# Mutations in a nanobody designed against SecB

The target is the preprotein translocase subunit SecB from Listeriaceae.

Target sequence: MESLELDLTIEQIRLTKVETNISVDKGSLSRKNEIEFSLGKGENNILLVTDKESIYDADTDNTLLYLEVEATYLIDGEFSGIEELSGDSEVRTHLTEPVLEQASLIVGFLTEKIFLSPMIVPPVELAVMEARIEKYLEEQGIENNRN

Starting nanobody, numbered sequentially along the chain: EVQLLESGGGLVQAGDSLRLSCAASGRTFLLVSTGWFRQAPGKEREFVAAILWGSGNTYYADSVKGRFTISRDNAKNTVYLQMNSLKPEDTAIYYCAAVSLDSPDGDTFQDLIRYWGQGTQVTVSS

Folding the sequences together gives this model.
Amino acid sequence: MESLELDLTIEQIRLTKVETNISVDKGSLSRKNEIEFSLGKGENNILLVTDKESIYDADTDNTLLYLEVEATYLIDGEFSGIEELSGDSEVRTHLTEPVLEQASLIVGFLTEKIFLSPMIVPPVELAVMEARIEKYLEEQGIENNRN
Amino acid sequence: EVQLLESGGGLVQAGDSLRLSCAASGRTFLLVSTGWFRQAPGKEREFVAAILWGSGNTYYADSVKGRFTISRDNAKNTVYLQMNSLKPEDTAIYYCAAVSLDSPDGDTFQDLIRYWGQGTQVTVSS
């Protein structure tokens, strides 16, 4: 019995949304992001991976720059659902890296032009980094527990 | 590059309270987590507490749970450690520590620390 491995080929990466609220007075700039996985409309062979980036004033919580960068993948093979792709740490890292790299470049460019100070960040999903920290702490907590 | 500056250490009596501060400066948008480690004389450095900057979740070593509280003031990029009901065994140098988006890999949470403060002495006499 043959089984097909799941192959994902990147088709394109597009900046699909940019919103700004440029204020003359701002504090320290911070960044947060969120990755969304979805299936393309009308076809089960299209995966969309969207990096939603927010640059905000840490003092006021006002969002100053919001953008969405979307990677489109062609899927060759069968899978049972988006969670099979988005829930596996290694698969998720592989699928999110291209859109995070492009988003990092776009954020650096736009922050330089808008705020005259480029914000150059590593292409990392913040929720994944926090989950990694929590995993380390959980493992150390068992070993470091007094009880 | 990020710089961490601790303050608030000192000499207190058992049962007293102290509040440590750690002010982060520089490219603080790189930071994901800030926390505290401590090292008593003749002992290895040990984890005390951590806060995740995005979620706000907090974590404590069992030895300090219920007595210590970590919190963050986003507006000033400052993390606090409120230490209540201090005991002589809390005597140590307390280090502010931060995990960054570009932190290295390792086997332990301590290995993930990219930036360390200079340390502040806390001495609790009986």
């Amino acid at each position: 019995m043959e089984s097909l491995e799941l192959d994902l080929t990147i088709e394109q990466i597009r900046l699909t949304k940019v919103e700004t609220n440029i204020s003359v007075d701002k504090g320290s700039l911070s960044r947060k992001n969120e990755i969304e996985f979805s299936l393309g409309k009308g076809e089960n062979n299209i995966l969309l991976v969207t990096d939603k980036e927010s640059i905000y004033d840490a003092d006021t919580d006002n969002t100053l720059l919001y953008l969405e960068v979307e990677a489109t993948y062609l899927i060759d093979g069968e899978f049972s659902g988006i969670e099979e792709l988005s829930g596996d740490s290694e698969v998720r890292t592989h699928l999110t890296e291209p859109v995070l790299e492009q988003a990092s470049l776009i954020v650096g460019f736009l922050t330089e032009k808008i705020f005259l100070s480029p914000m150059i960040v590593p292409p990392v999903e913040l929720a994944v980094m926090e989950a990694r920290i929590e995993k380390y702490l959980e493992e150390q907590g068992i070993e470091n527990n007094r009880n | 590059e990020v710089q961490l500056l601790e303050s608030g250490g000192g000499l207190v009596q058992a049962g007293d309270s102290l509040r440590l501060s750690c002010a982060a400066s520089g490219r603080t948008f790189l930071l994901v987590s800030t926390g505290w480690f401590r090292q008593a004389p003749g002992k290895e450095r040990e984890f005390v507490a951590a806060i995740l900057w995005g979620s706000g979740n907090t974590y404590y070593a069992d030895s300090v749970k219920g007595r210590f509280t970590i919190s963050r003031d986003n507006a000033k990029n400052t993390v606090y450690l409120q230490m209540n009901s201090l005991k002589p065994e809390d005597t140590a140098i307390y280090y502010c520590a931060a995990v960054s988006l570009d932190s290295p890999d390792g086997d332990t949470f301590q290995d993930l620390i990219r930036y360390w403060g200079q340390g502040t002495q806390v001495t609790v006499s009986s």

Every structure here, and every gain, loss or tie in binding, is computed rather than measured.

1. Q: In the binder's CDR2, Leu52 rests on target Glu130, Ile133 and Glu134, while Tyr59 hydrogen-bonds to target Glu134 and touches Leu137. Binder Asp107 grazes target Tyr136. Do L52K, Y59Q and D107L weaken predicted binding?

A: No, it is about level, and the starting design remains the current lead. Lys52 loses target Ile133, while Gln59 bonds to the backbone of target Glu134 and Ile142. Lost hydrophobic contact and added polar contact may cancel.

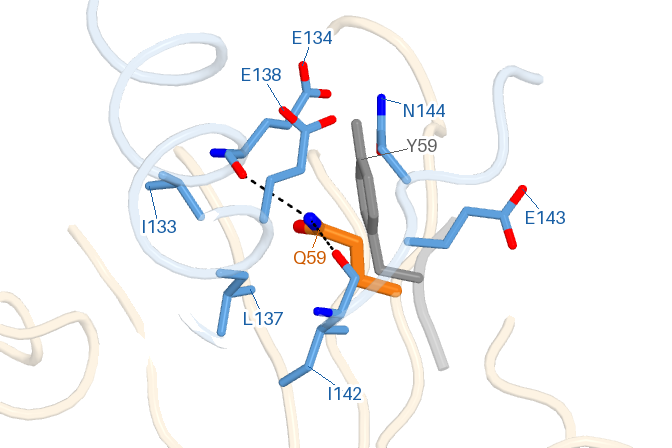
Y59Q near target Glu134, Leu137 and Ile142, with the old side chain gray, the new one orange and target residues blue. In every panel, a dashed line is a polar contact in that particular model; the description keeps to bonds found in a majority of the models.

2. Q: Binder Val32 lies against target Met129 and Ile133, the binder's Gly54 backbone bonds to target Glu130, and binder Pro104 brushes target Arg132. How does a variant with V32L, G54K and P104T compare with the current lead?

A: It is predicted to underperform. Lys54 keeps the backbone bond and Thr104 stays peripheral, but Leu32 has no lasting contact, and binder contacts with target Val121, Pro122 and Val124 are lost. Leucine may be too bulky here.

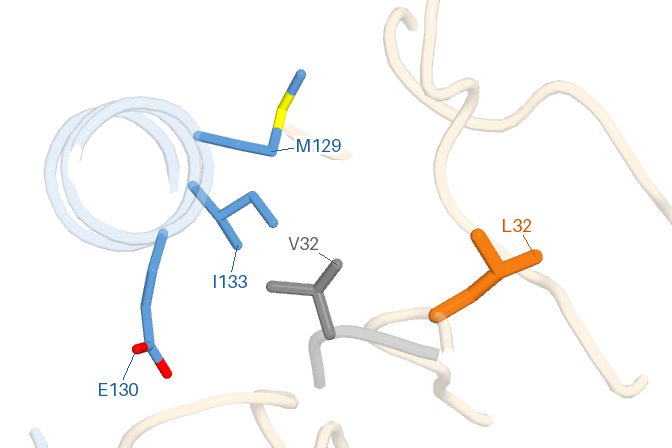
V32L beside target Met129, Glu130 and Ile133.

3. Q: In the binder's CDR3, Ser103 skims target Met129, and Phe109 covers target Ile133 and Leu137. Would a variant ordered with S103Y and F109Y be expected to bind better or worse?

A: Worse; predicted binding drops. Tyr103 makes only glancing contact, while Tyr109 keeps both hydrophobic partners and adds a backbone hydrogen bond to target Gln140. These contacts do not explain the decline.

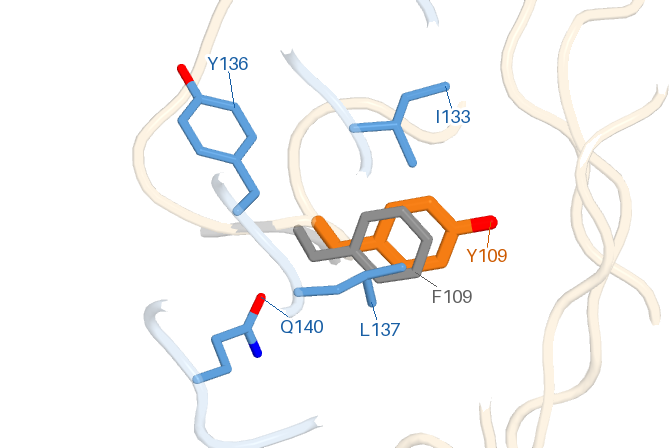
F109Y among target Ile133, Tyr136, Leu137 and Gln140.

4. Q: Binder Leu52 sits on a target helix at Glu130, Ile133 and Glu134. Is L52F likely to harm modelled binding?

A: No, it is predicted to help, and this variant becomes the current lead. Phe52 keeps those partners and reaches target Leu137. Binder Ser55 gains a hydrogen bond to target Glu134, although binder Asp105 loses its salt bridge to target Arg132. The larger ring probably covers the helix's hydrophobic face more fully.

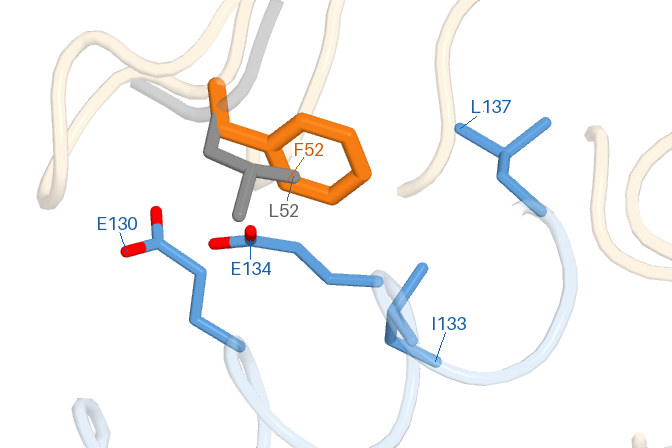
L52F with target Glu130, Ile133, Glu134 and Leu137.

5. Q: Binder Phe29 touches target Met119 and Val121, binder Leu101 spans target Pro122, Val124, Leu126 and Met129, and the binder's Gly106 backbone bonds to target Tyr136. Could F29Y, L101V and G106K boost predicted affinity?

A: No, they are expected to reduce it. Lys106 keeps the backbone bond, but Tyr29 trades both partners for target Ile120, and the shorter Val101 loses target Leu126. Reduced hydrophobic coverage is a plausible cause.

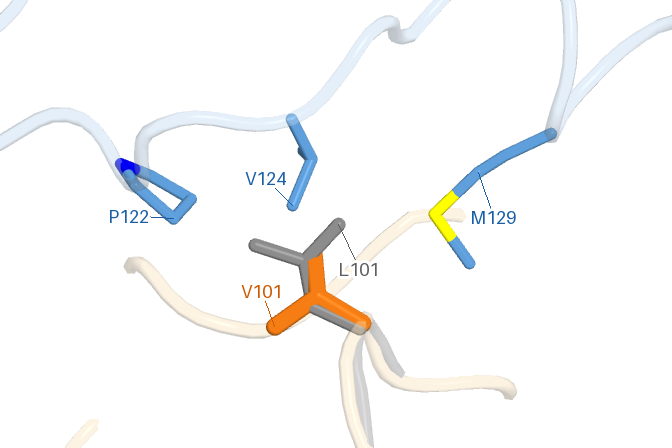
L101V near target Pro122, Val124 and Met129, with the old binder overlaid on the new pose.

6. Q: Binder Phe29 rests on the target loop at Met119 and Val121. Binder Phe109 covers target Ile133 and Leu137, and its backbone now bonds to target Gln140. Do F29Y and F109Y make a weaker binder in the predictions?

A: No, a stronger one is predicted, and both mutations join the current lead. Both rings keep their contacts, and Tyr29 adds a hydrogen bond to the backbone of target Ile120. That bond may anchor the loop, though neither mutation is tested alone. Each also appears in an earlier losing variant, so the accompanying mutations matter.

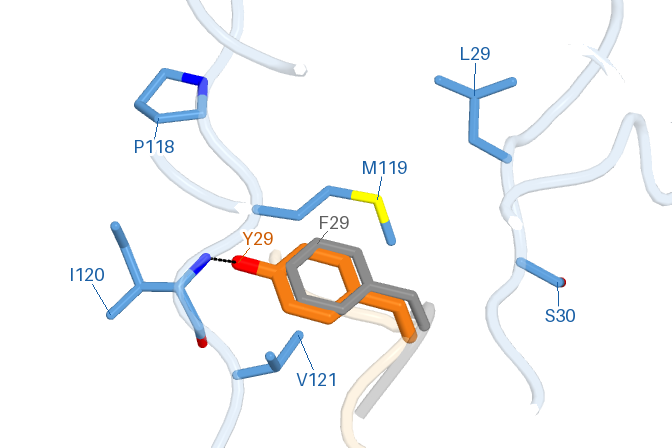
F29Y beside target Met119, Ile120 and Val121.

7. Q: Binder Leu30 touches target Pro122, binder Phe52 covers target Glu130, Ile133, Glu134 and Leu137, and binder Gln110 has no regular partner. How do L30D, F52L and Q110E fare against the current lead?

A: They are predicted to underperform by a wide margin. Asp30 still meets Pro122 and Glu110 remains unengaged, but Leu52 loses Leu137, and binder Ser55 loses side-chain bonds to both target glutamates. Removing the ring probably hurts, as may adding negative charge against an acidic target.

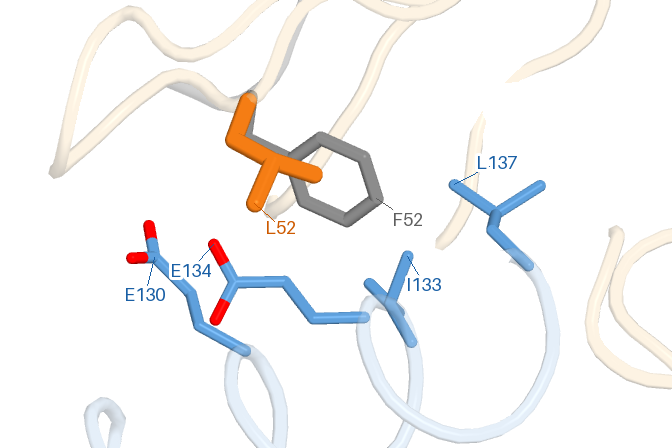
F52L with target Glu130, Ile133, Glu134 and Leu137.

8. Q: Binder Arg27 hydrogen-bonds to the backbone of target Ile120, and binder Thr108 grazes target Tyr136 and Gln140. Should someone ordering R27M with T108S expect better or worse binding?

A: Neither; predicted binding is about the same, and the current lead stays. Met27 loses the hydrogen bond, and Ser108 remains marginal. The arginine's bond appears dispensable, perhaps because binder Tyr29 also holds Ile120.

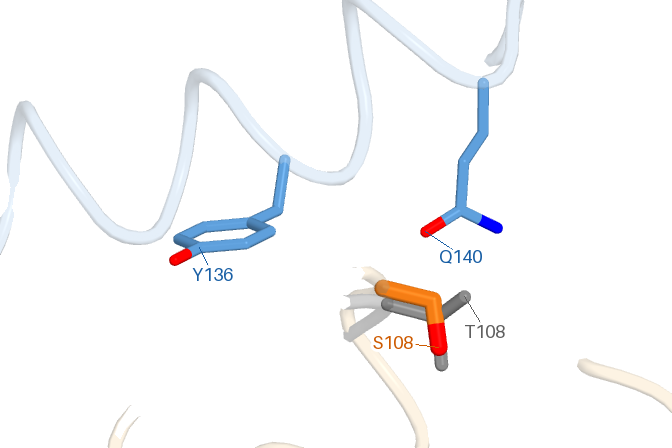
T108S near target Tyr136 and Gln140.

9. Q: Binder Leu30 leans on target Pro122, while binder Thr108 only skims target Tyr136 and Gln140. Are L30K and T108V likely to harm computed binding?

A: Yes, the predicted harm is large. Val108 settles against Gln140, but Lys30 finds no stable partner. Hydrogen bonds from binder Arg27 to target Ile120 and binder Tyr59 to target Glu138 also disappear. A charged side chain probably suits the nonpolar proline ring poorly.

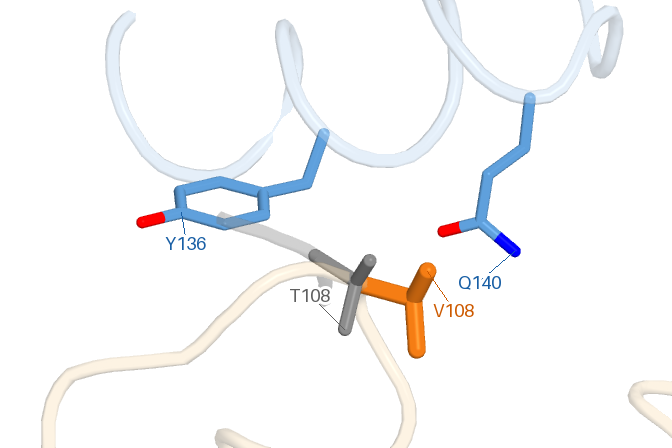
T108V near target Tyr136 and Gln140.

10. Q: Binder Leu30 meets target Pro122, and the binder's Gly54 backbone bonds to target Glu130. Binder Tyr59 bonds to target Glu134 and Glu138 and lies along Leu137 and Ile142 to Asn144. Could L30R, G54V and Y59W raise predicted affinity?

A: No, it falls sharply. Val54 adds contact with target Leu126, and Trp59 keeps its neighbors but loses the Glu138 bond. Arg30 leaves Pro122, and binder Arg27 and Tyr29 lose their bonds to target Ile120. Disruption at this target loop may outweigh the added contacts.

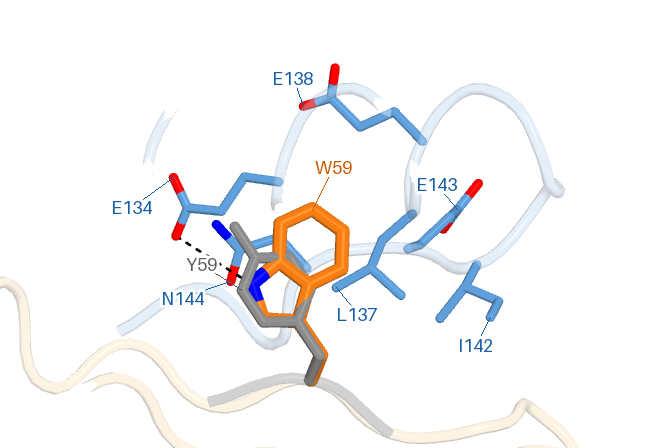
Y59W near target Glu134, Leu137, Glu138 and Ile142, with the old binder overlaid on the new pose.

11. Q: Binder Val32 touches target Glu130 and Ile133, binder Ser55 hydrogen-bonds to target Glu130 and Glu134, and binder Thr108 brushes target Tyr136 and Gln140. Do V32A, S55N and T108A weaken predicted binding?

A: No, they are predicted to strengthen it, and all three enter the current lead. Asn55 keeps the same bonding partners, while both alanines make only light contact. The contacts offer no clear reason for the gain.

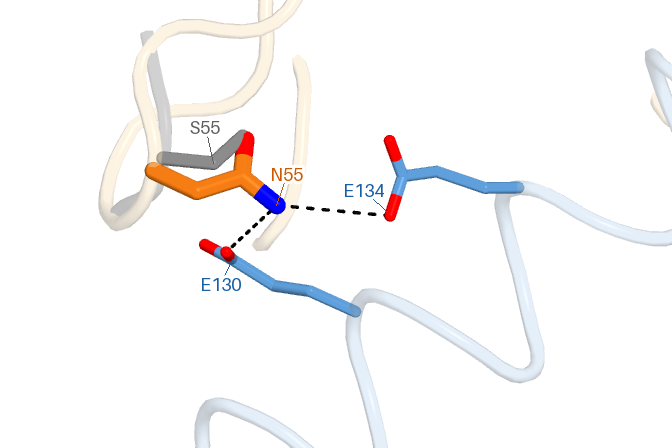
S55N beside target Glu130 and Glu134.

12. Q: Binder Leu112, in CDR3, nestles against target Ile133 and Tyr136. How does L112W compare with the current lead?

A: It is predicted to underperform. Trp112 keeps both partners and adds target Met129 and Arg132, and binder Asp105 regains its salt bridge to Arg132. The extra contacts leave the loss unexplained, though the bulky indole may strain the fit.

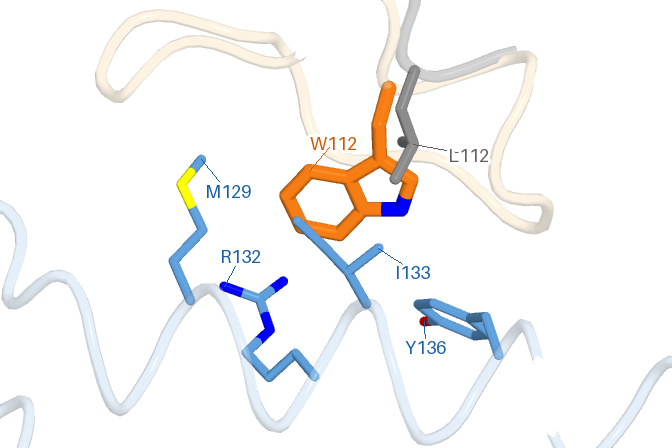
L112W among target Met129, Arg132, Ile133 and Tyr136.

13. Q: Binder Tyr29 lies on target Met119 and Val121 and bonds to the Ile120 backbone, while binder Asp105 grazes target Tyr136. Is a variant with Y29K and D105V expected to bind better or worse?

A: Far worse; predicted binding drops steeply. Lys29 keeps Met119 and bonds to the backbone of target Leu29, but loses Val121 and Ile120. Val105 makes no persistent contact. A flexible, charged chain probably cannot replace the ring's broad surface.

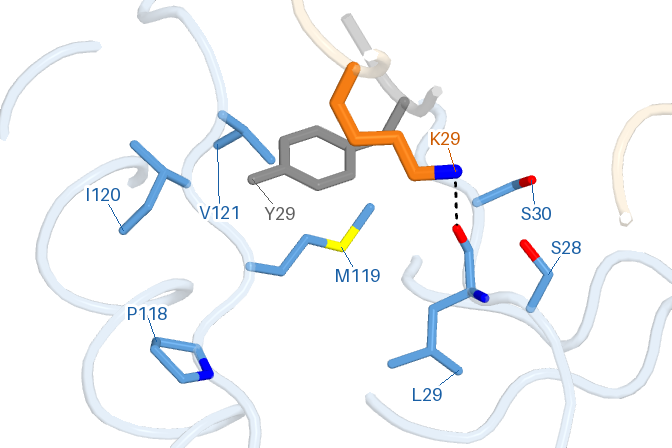
Y29K near target Leu29, Met119, Ile120 and Val121.

14. Q: The backbones of binder Gly106 and Tyr109 bond to target Tyr136 and Gln140 respectively, and the Tyr109 ring covers target Ile133 and Leu137. Are G106T and Y109H likely to harm modelled binding?

A: Yes, they are predicted to be harmful. Both bonds vanish, Thr106 merely brushes target Arg132, and His109 shifts to target Tyr136 and Glu139. Binder Phe52 also loses Leu137. The smaller, more polar histidine may suit the hydrophobic patch poorly, or replacing glycine may reshape CDR3.

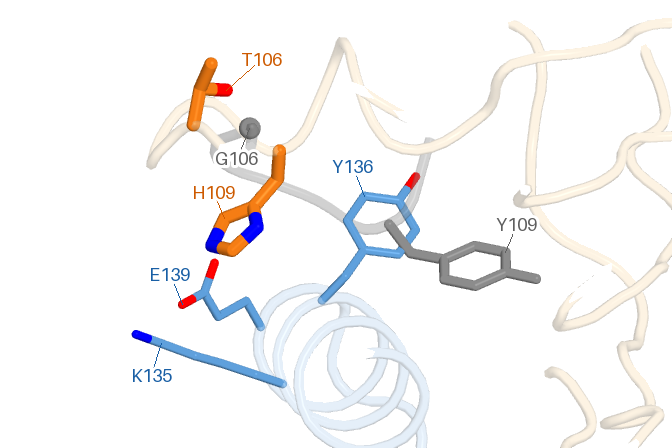
Y109H and G106T near target Lys135, Tyr136 and Glu139, with the old binder overlaid on the new pose.

15. Q: In the binder's CDR1, Tyr29 engages target Met119, Ile120 and Val121, and Leu30 rests on target Pro122. Could Y29R and L30G boost predicted affinity?

A: No, they are expected to reduce it greatly. Arg29 retains only Met119, and Gly30, lacking a side chain, scarcely reaches Pro122. Together they probably remove much of the hydrophobic hold on this loop.

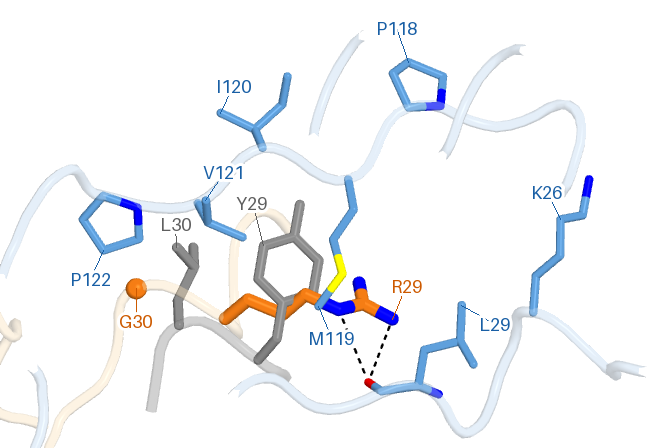
Y29R and L30G beside target Met119, Ile120, Val121 and Pro122.

The best design carries F29Y, V32A, L52F, S55N, T108A and F109Y. It is predicted to bind far better than the starting nanobody, and its interface is modelled with confidence.

Final sequence: EVQLLESGGGLVQAGDSLRLSCAASGRTYLLASTGWFRQAPGKEREFVAAIFWGNGNTYYADSVKGRFTISRDNAKNTVYLQMNSLKPEDTAIYYCAAVSLDSPDGDAYQDLIRYWGQGTQVTVSS

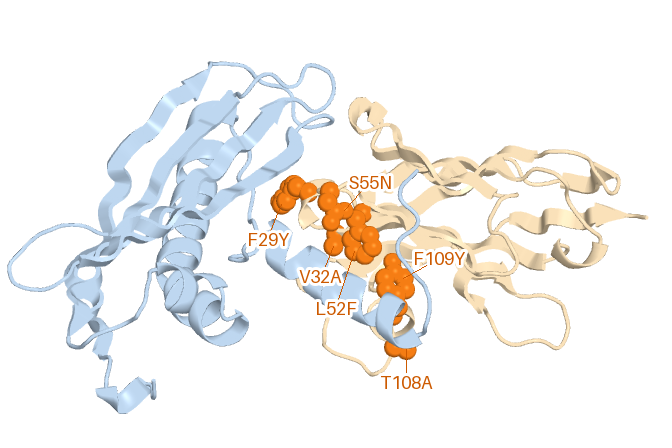
The whole final complex, with the target pale blue, the binder pale orange and side chains that differ from the start as orange spheres.

The predictions favor a binder that covers two target surfaces. On the target loop from Met119 to Pro122, they favor an aromatic ring at binder position 29, where tyrosine can also bond to the backbone, and hydrophobic leucine at 30. Every variant that replaces Leu30 or puts a charge at 29 fares far worse, although each carries other mutations too.

On the target helix, Ile133, Tyr136 and Leu137 are best served by binder Phe52, Tyr109 and the moderately sized Leu112, with binder Leu101 covering target Leu126 and Met129. Binder Asn55, Asn57, Tyr59 and the Gly54 backbone supply hydrogen bonds to target Glu130 or Glu134, and a small side chain suffices at binder position 32. The predictions argue against tryptophan at 112 and, less directly, against leucine at 32, valine at 101 and histidine at 109. They favor a good hydrophobic fit bordered by hydrogen bonds over simply adding contacts.